# Designing a minibinder for UPF0102 protein GCM10011489_18030

The target is UPF0102 protein GCM10011489_18030, from Actinomycetes.

Target sequence: MSRAELGRWGEDVAAEYLGSLGWVILERNWCAVRSVAGVAGELDIIAVDGETLVVVEVKTRAGGLYDDPAEAVTRAKLAKMRSLTRAWLSGSERYWPTVRFDVVSVHRDDIDDRRIRHLRGVF

Starting binder: MPRYKDIELDGRVLRINVDDYPGHYSGNVRVKVLPTDDPDRVFIVIDDPDGTTIVYIIPRSRLEELLAQ

Every structure and binding outcome here is a prediction from a computed interface, not a measurement.

## Charged edges and the pairing strand

Binder Asp37 lies against target Glu16 despite their like charges, and binder Arg62 forms a salt bridge with target Asp112. What do Asp37→Asn and Arg62→Phe do?

Computed binding goes down, so the starting design remains the parent, the best design so far. Asn37 keeps its packing and backbone hydrogen bond with Glu16, but Phe62 finds no lasting partner, and binder Ile57 leaves target Ile116. These losses may outweigh any relief from repulsion.

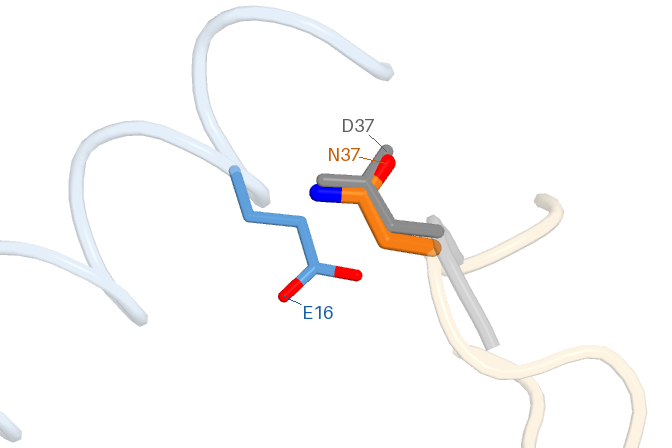
Asp37→Asn beside target Glu16, with the old side chain gray, the new one orange and target residues blue. Dashes in these pictures mark polar contacts in a single prediction; only those that persist from model to model count as bonds in the text.

Binder Thr36, in a loop, grazes target Glu16, while Tyr56, on the binder strand that pairs with the target, rests against target Arg115. How does a mutant with Thr36→Arg and Tyr56→Ile fare?

It is far inferior by the score, and no reliable bound arrangement emerges. Isoleucine may replace an aromatic face poorly beside arginine, but neither change is tested alone.

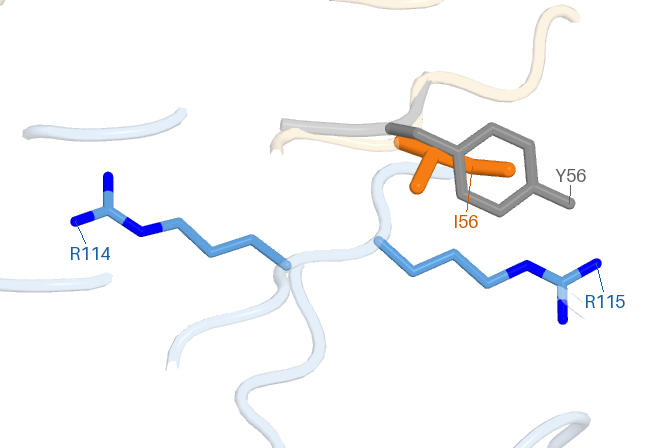
Tyr56→Ile near target Arg114 and Arg115.

Binder Asp10 pairs with the charge of target Arg115. Binder Val55 touches target Tyr17 and Ile116 and hydrogen-bonds to the latter's backbone. What follows from Asp10→Ser and Val55→Glu?

The pair is predicted to be severely damaging, and the binder cannot be placed with confidence. Plausibly, it removes a salt bridge while forcing a charge into a hydrophobic patch.

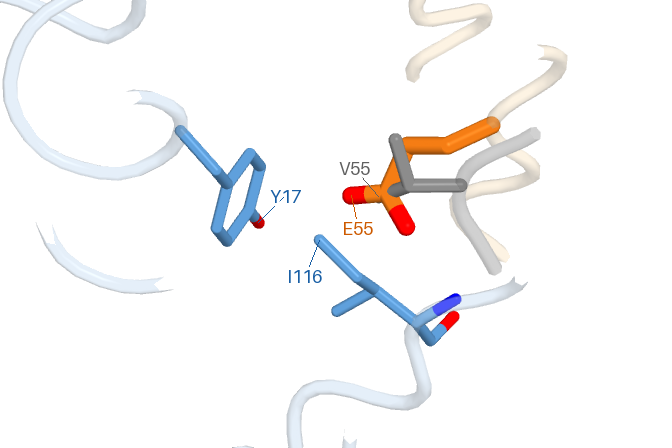
Val55→Glu, overlaid on the parent's pose, with target Tyr17 and Ile116.

On the pairing strand, binder Gly51 only brushes target His118, and binder Ile54 brushes target Ile116 and Arg117. What is expected of Gly51→Ser with Ile54→Ala?

They are expected to reduce affinity. Ser51 gains a backbone hydrogen bond with target Arg120, but Ala54 hardly reaches Ile116, and binder Ile57 loses its packing there. Alanine favors strands less than isoleucine does, which may loosen this segment.

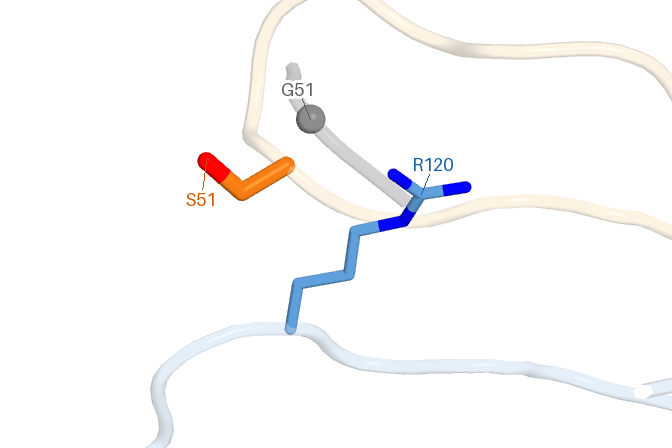
Gly51→Ser beside target Arg120.

## The sheet facing the target helix

Binder Phe43 covers Glu16, Tyr17 and Ser20 on the target helix, and binder Thr53 pairs with the backbone of target His118. How do Phe43→Pro and Thr53→Met affect the design?

Computed binding goes down sharply, leaving the complex uncertain. Proline lacks both the aromatic surface and the backbone NH used in sheet pairing, a likely cost, although Met53 may contribute.

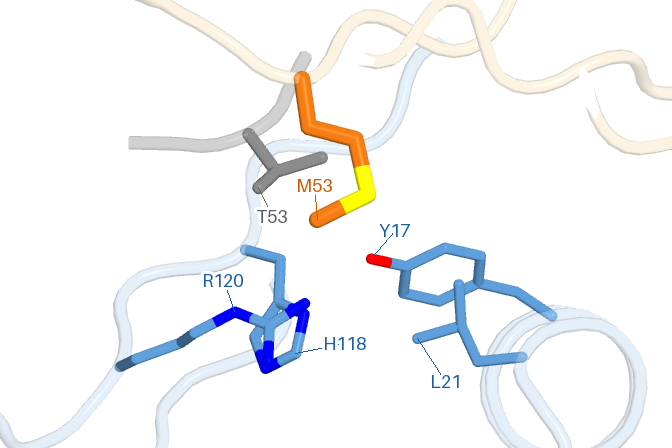
Thr53→Met, overlaid on the parent's pose, among target Tyr17, Leu21, His118 and Arg120.

Binder Arg41 and Arg62 form salt bridges with target Asp113 and Asp112, respectively. Binder Ile58 skims Asp113, and binder Phe43 sits on the target helix. What comes of Arg41→Lys, Phe43→Leu, Ile58→Met and Arg62→Pro?

This mutant is greatly inferior by the score and has no dependable pose. Proline could disrupt the binder's helix, and leucine may cover less of the target's, but the effects cannot be separated.

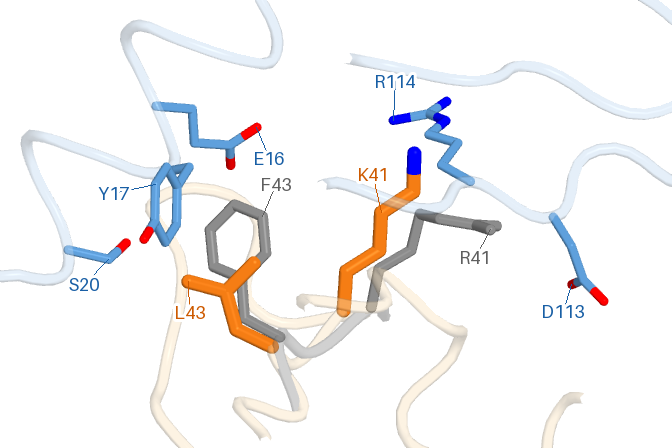
Phe43→Leu and Arg41→Lys with target Glu16, Tyr17, Ser20, Asp113 and Arg114.

Binder Val18 has no regular target partner, and binder Thr52 lightly touches target His118 and Leu119. Binder Tyr56 and Arg62 engage target Arg115 and Asp112, respectively. What about Val18→Pro, Thr52→Glu, Tyr56→Asn and Arg62→Lys?

Together they are predicted to be damaging. The modeled placement is too uncertain for contacts to explain why.

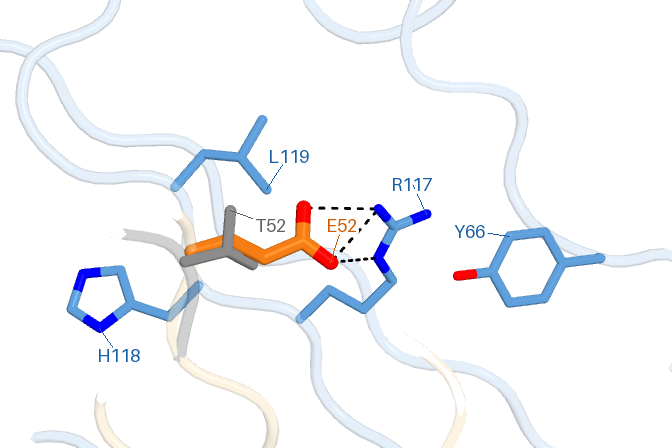
Thr52→Glu near target Tyr66, Arg117, His118 and Leu119.

Binder Thr36, Val45 and Ile54 make glancing contacts around target Glu16, Tyr17 and Ile116, while binder Val55 nestles against the last two. What happens with Thr36→Asp, Val45→Met, Ile54→Gln and Val55→Asp?

The changes are expected to reduce affinity greatly, and no trustworthy complex results. As with Glu55, burying a carboxylate is a plausible cause, though both acids arrive alongside other changes.

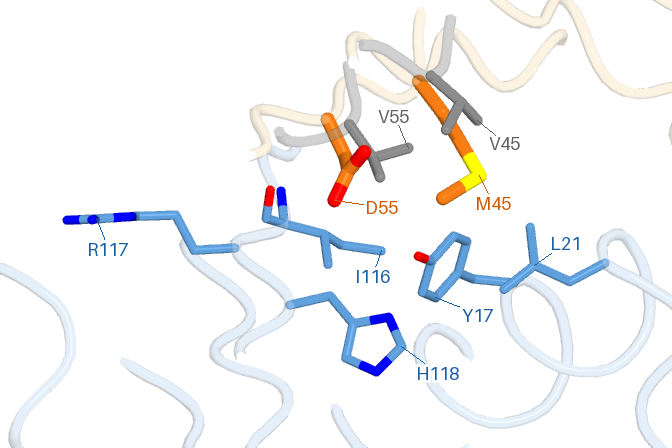
Val55→Asp and Val45→Met, overlaid on the parent's pose, with target Tyr17, Leu21 and Ile116 to His118.

Binder Phe43 and Val55 both lean on target Tyr17. Where do Phe43→Ser and Val55→Met leave the design?

Computed binding goes down. Met55 preserves valine's contacts, and the pairing strand gains contacts with target Arg115 and Arg120. Ser43, however, makes no lasting contact, and binder Leu34 and Asp37 release target Ser20 and Glu16. The added strand contacts apparently cannot repay a looser hold on the helix.

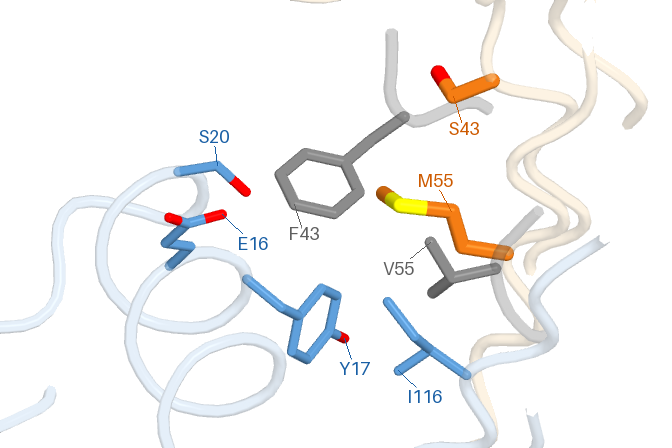
Val55→Met and Phe43→Ser with target Glu16, Tyr17, Ser20 and Ile116.

Binder Phe43 meets the target helix, while binder Thr53, Ile54 and Val55 run alongside target Ile116 to His118. What is the effect of Phe43→Ile, Thr53→Glu, Ile54→Trp and Val55→Leu?

The combination is predicted to be highly damaging, with the binder's position unresolved. Reshaping so many central side chains may spoil the fit.

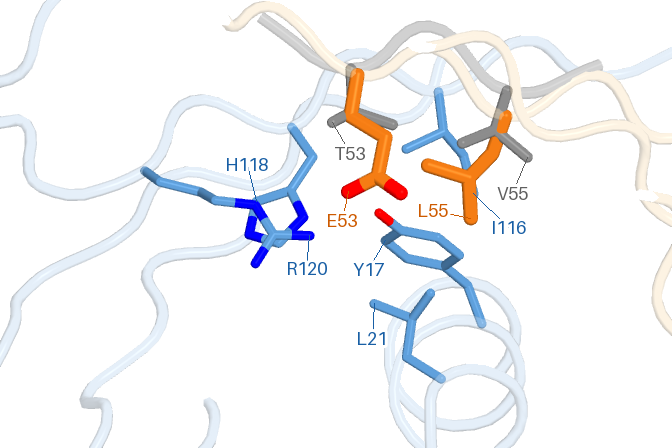
Val55→Leu and Thr53→Glu, overlaid on the parent's pose, with target Tyr17, Leu21, Ile116, His118 and Arg120.

## The target's arginine-rich strand and its neighbors

Binder Ile7 makes no sustained target contact, and binder Ile54 only grazes target Ile116 and Arg117. What do Ile7→Val and Ile54→Val do?

They are predicted to be advantageous, and both enter the new parent. Val54 now packs against target Arg115, while Val7 stays out of contact. Valine keeps the β-branching that suits a strand, unlike the earlier alanine, and may fit more neatly than isoleucine. An indirect effect of Val7 remains possible.

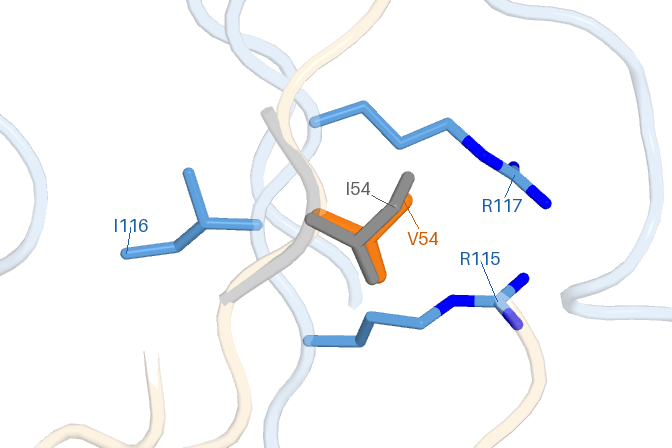
Ile54→Val beside target Arg115, Ile116 and Arg117.

Binder Arg30 and Pro59 lack regular target partners, binder Asp37 adjoins target Glu16, and binder Ile57 holds target Arg114 through packing and a backbone bond. How do Arg30→Val, Asp37→Lys, Ile57→Val and Pro59→Arg compare with the parent?

Computed binding goes down steeply. Lys37 and Val57 keep those partners, Val30 gains none, and Arg59 adds a salt bridge with target Asp112, but binder Val54 loses target Arg115. That loss may matter, though the contacts do not readily explain so large a drop.

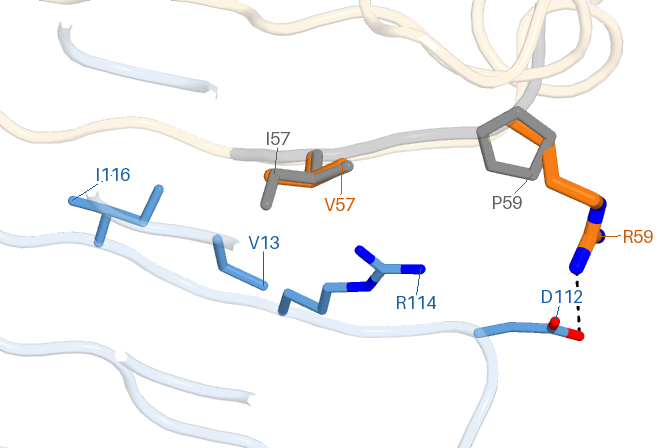
Ile57→Val and Pro59→Arg with target Val13, Asp112, Arg114 and Ile116.

Binder Pro35 skims target Ser20, binder Asp37 and Phe43 lie on the same target helix, and binder Ile57 rests on target Arg114. What results from Pro35→Asp, Asp37→Ala, Phe43→Arg and Ile57→Glu?

By the score, the mutant is far inferior. Arg43 touches target Tyr17 and hydrogen-bonds to Ser20, while Glu57 forms a salt bridge with Arg114 but approaches the like charge of target Glu16. Binder Leu34, Asp35 and Ala37 lose most or all of their helix contact. New polar bonds seem a poor exchange for that packing.

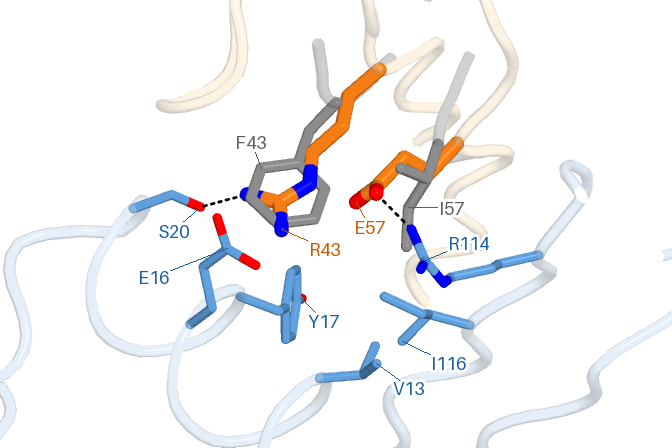
Phe43→Arg and Ile57→Glu with target Val13, Glu16, Tyr17, Ser20, Arg114 and Ile116.

Binder Pro22 has no consistent target contact, while binder Asp37, Thr53 and Tyr56 meet target Glu16, His118 and Arg115, respectively. What is expected of Pro22→Gly, Asp37→Lys, Thr53→Ser and Tyr56→Asn?

They are expected to enhance affinity, and all four are carried into the new parent. Ser53 keeps its backbone bond and hydrogen-bonds to target Arg120, whose backbone now pairs with binder Gly51. Asn56 hydrogen-bonds to Arg115, Gly22 brushes target Arg115 and Arg117, and Lys37 meets Glu16 without repulsion. Extended strand pairing may explain the gain. Lys37 and Asn56 each appear earlier in inferior mutants, so context probably matters.

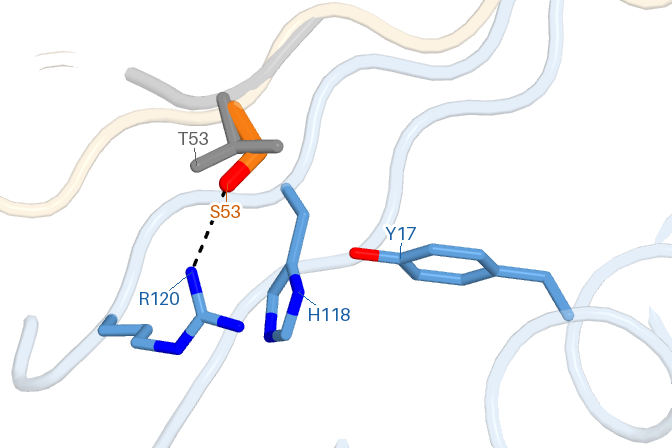
Thr53→Ser with target Tyr17, His118 and Arg120.

Binder loop residues Asp19 and His24 have no steady target partners, binder Lys32 just reaches target Leu21, and binder Lys37 lies on target Glu16. What follows from Asp19→Ala, His24→Asp, Lys32→Arg and Lys37→Asp?

The set is predicted to be damaging. Ala19 and Asp24 remain out of contact, while Arg32 sits near target Arg120 and Asp37 near Glu16. Repulsion within these like-charged pairs is a reasonable explanation.

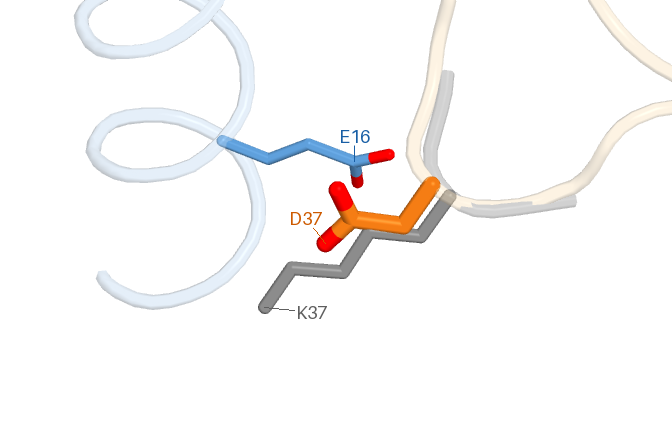
Lys37→Asp beside target Glu16.

Binder Gly22 skims target Arg115 and Arg117, binder Lys37 meets target Glu16, and binder Ser53 bonds to target His118 and Arg120. Binder Asp48 has no lasting target contact. How do Gly22→Ser, Lys37→Asp, Asp48→Asn and Ser53→Thr fare?

Computed binding goes down by a wide margin. Thr53 retains the His118 bond, but binder positions 51 and 53 lose Arg120, and binder Val54 and Asn56 lose Arg115. Neither Ser22 nor Asn48 engages the target. A loosened strand and renewed repulsion at Glu16 probably combine.

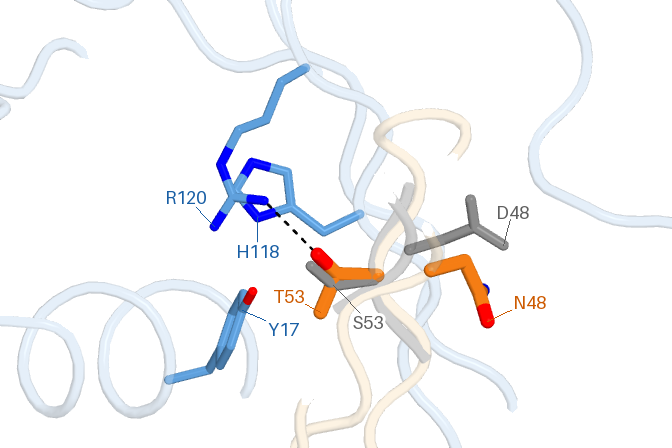
Ser53→Thr and Asp48→Asn with target Tyr17, His118 and Arg120.

Binder Phe43 spans target Glu16, Tyr17 and Ser20, and binder Gly51 pairs with the backbone of target Arg120. What do Phe43→Met and Gly51→Trp do?

They are expected to reduce affinity markedly, and the bound arrangement becomes unclear. Flexible methionine may substitute poorly for a flat ring, and tryptophan may crowd the start of the strand.

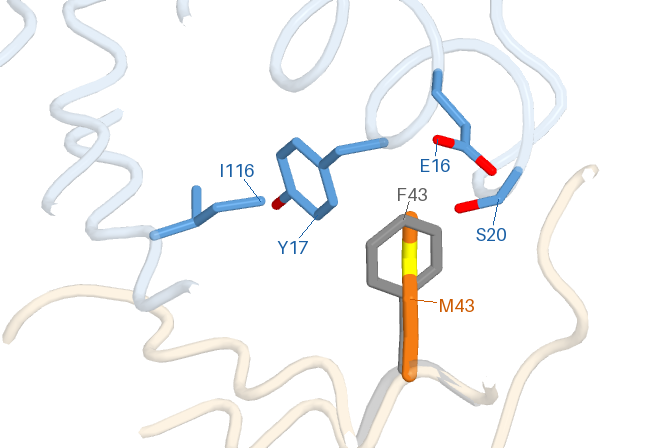
Phe43→Met with target Glu16, Tyr17, Ser20 and Ile116.

## The whole interface

The best design carries Ile7→Val, Pro22→Gly, Asp37→Lys, Thr53→Ser, Ile54→Val and Tyr56→Asn. It is far superior to the start by the score, and its interface is modeled with confidence.

Final binder: MPRYKDVELDGRVLRINVDDYGGHYSGNVRVKVLPTKDPDRVFIVIDDPDGTSVVNIIPRSRLEELLAQ

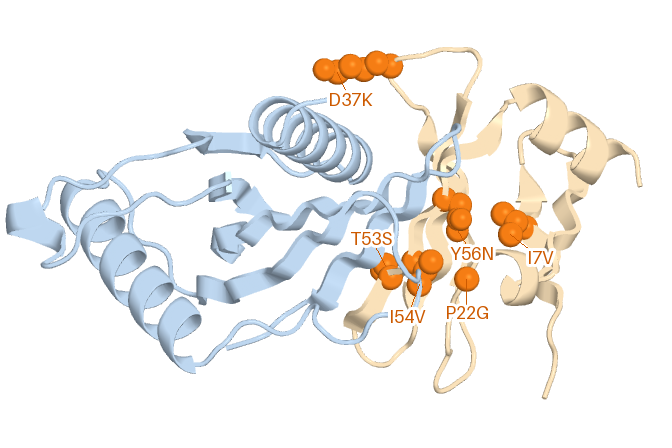
The final complex, with the target pale blue, the binder pale orange and side chains that differ from the start as orange spheres.

The predictions favor a binder that extends the target's sheet while covering the adjacent helix. Binder Gly51, Ser53, Val55 and Ile57 pair with the backbones of target Arg120, His118, Ile116 and Arg114, respectively. The favored side chains along this binder strand are small and polar at 53, compact and β-branched at 54, hydrophobic at 55 and 57, and able to hydrogen-bond with target Arg115 at 56.

Against the target helix, the models favor aromatic Phe43 on the binder, supported by hydrophobic Leu34 and by lysine rather than aspartate at 37. Binder Arg41 adds a salt bridge with target Asp112.

The predictions argue against replacing binder Phe43, placing acids at 55, introducing proline into the binder's strands or helix, and bringing like charges near target Glu16 or Arg120. Because every mutant combines changes, each of these preferences is an inference.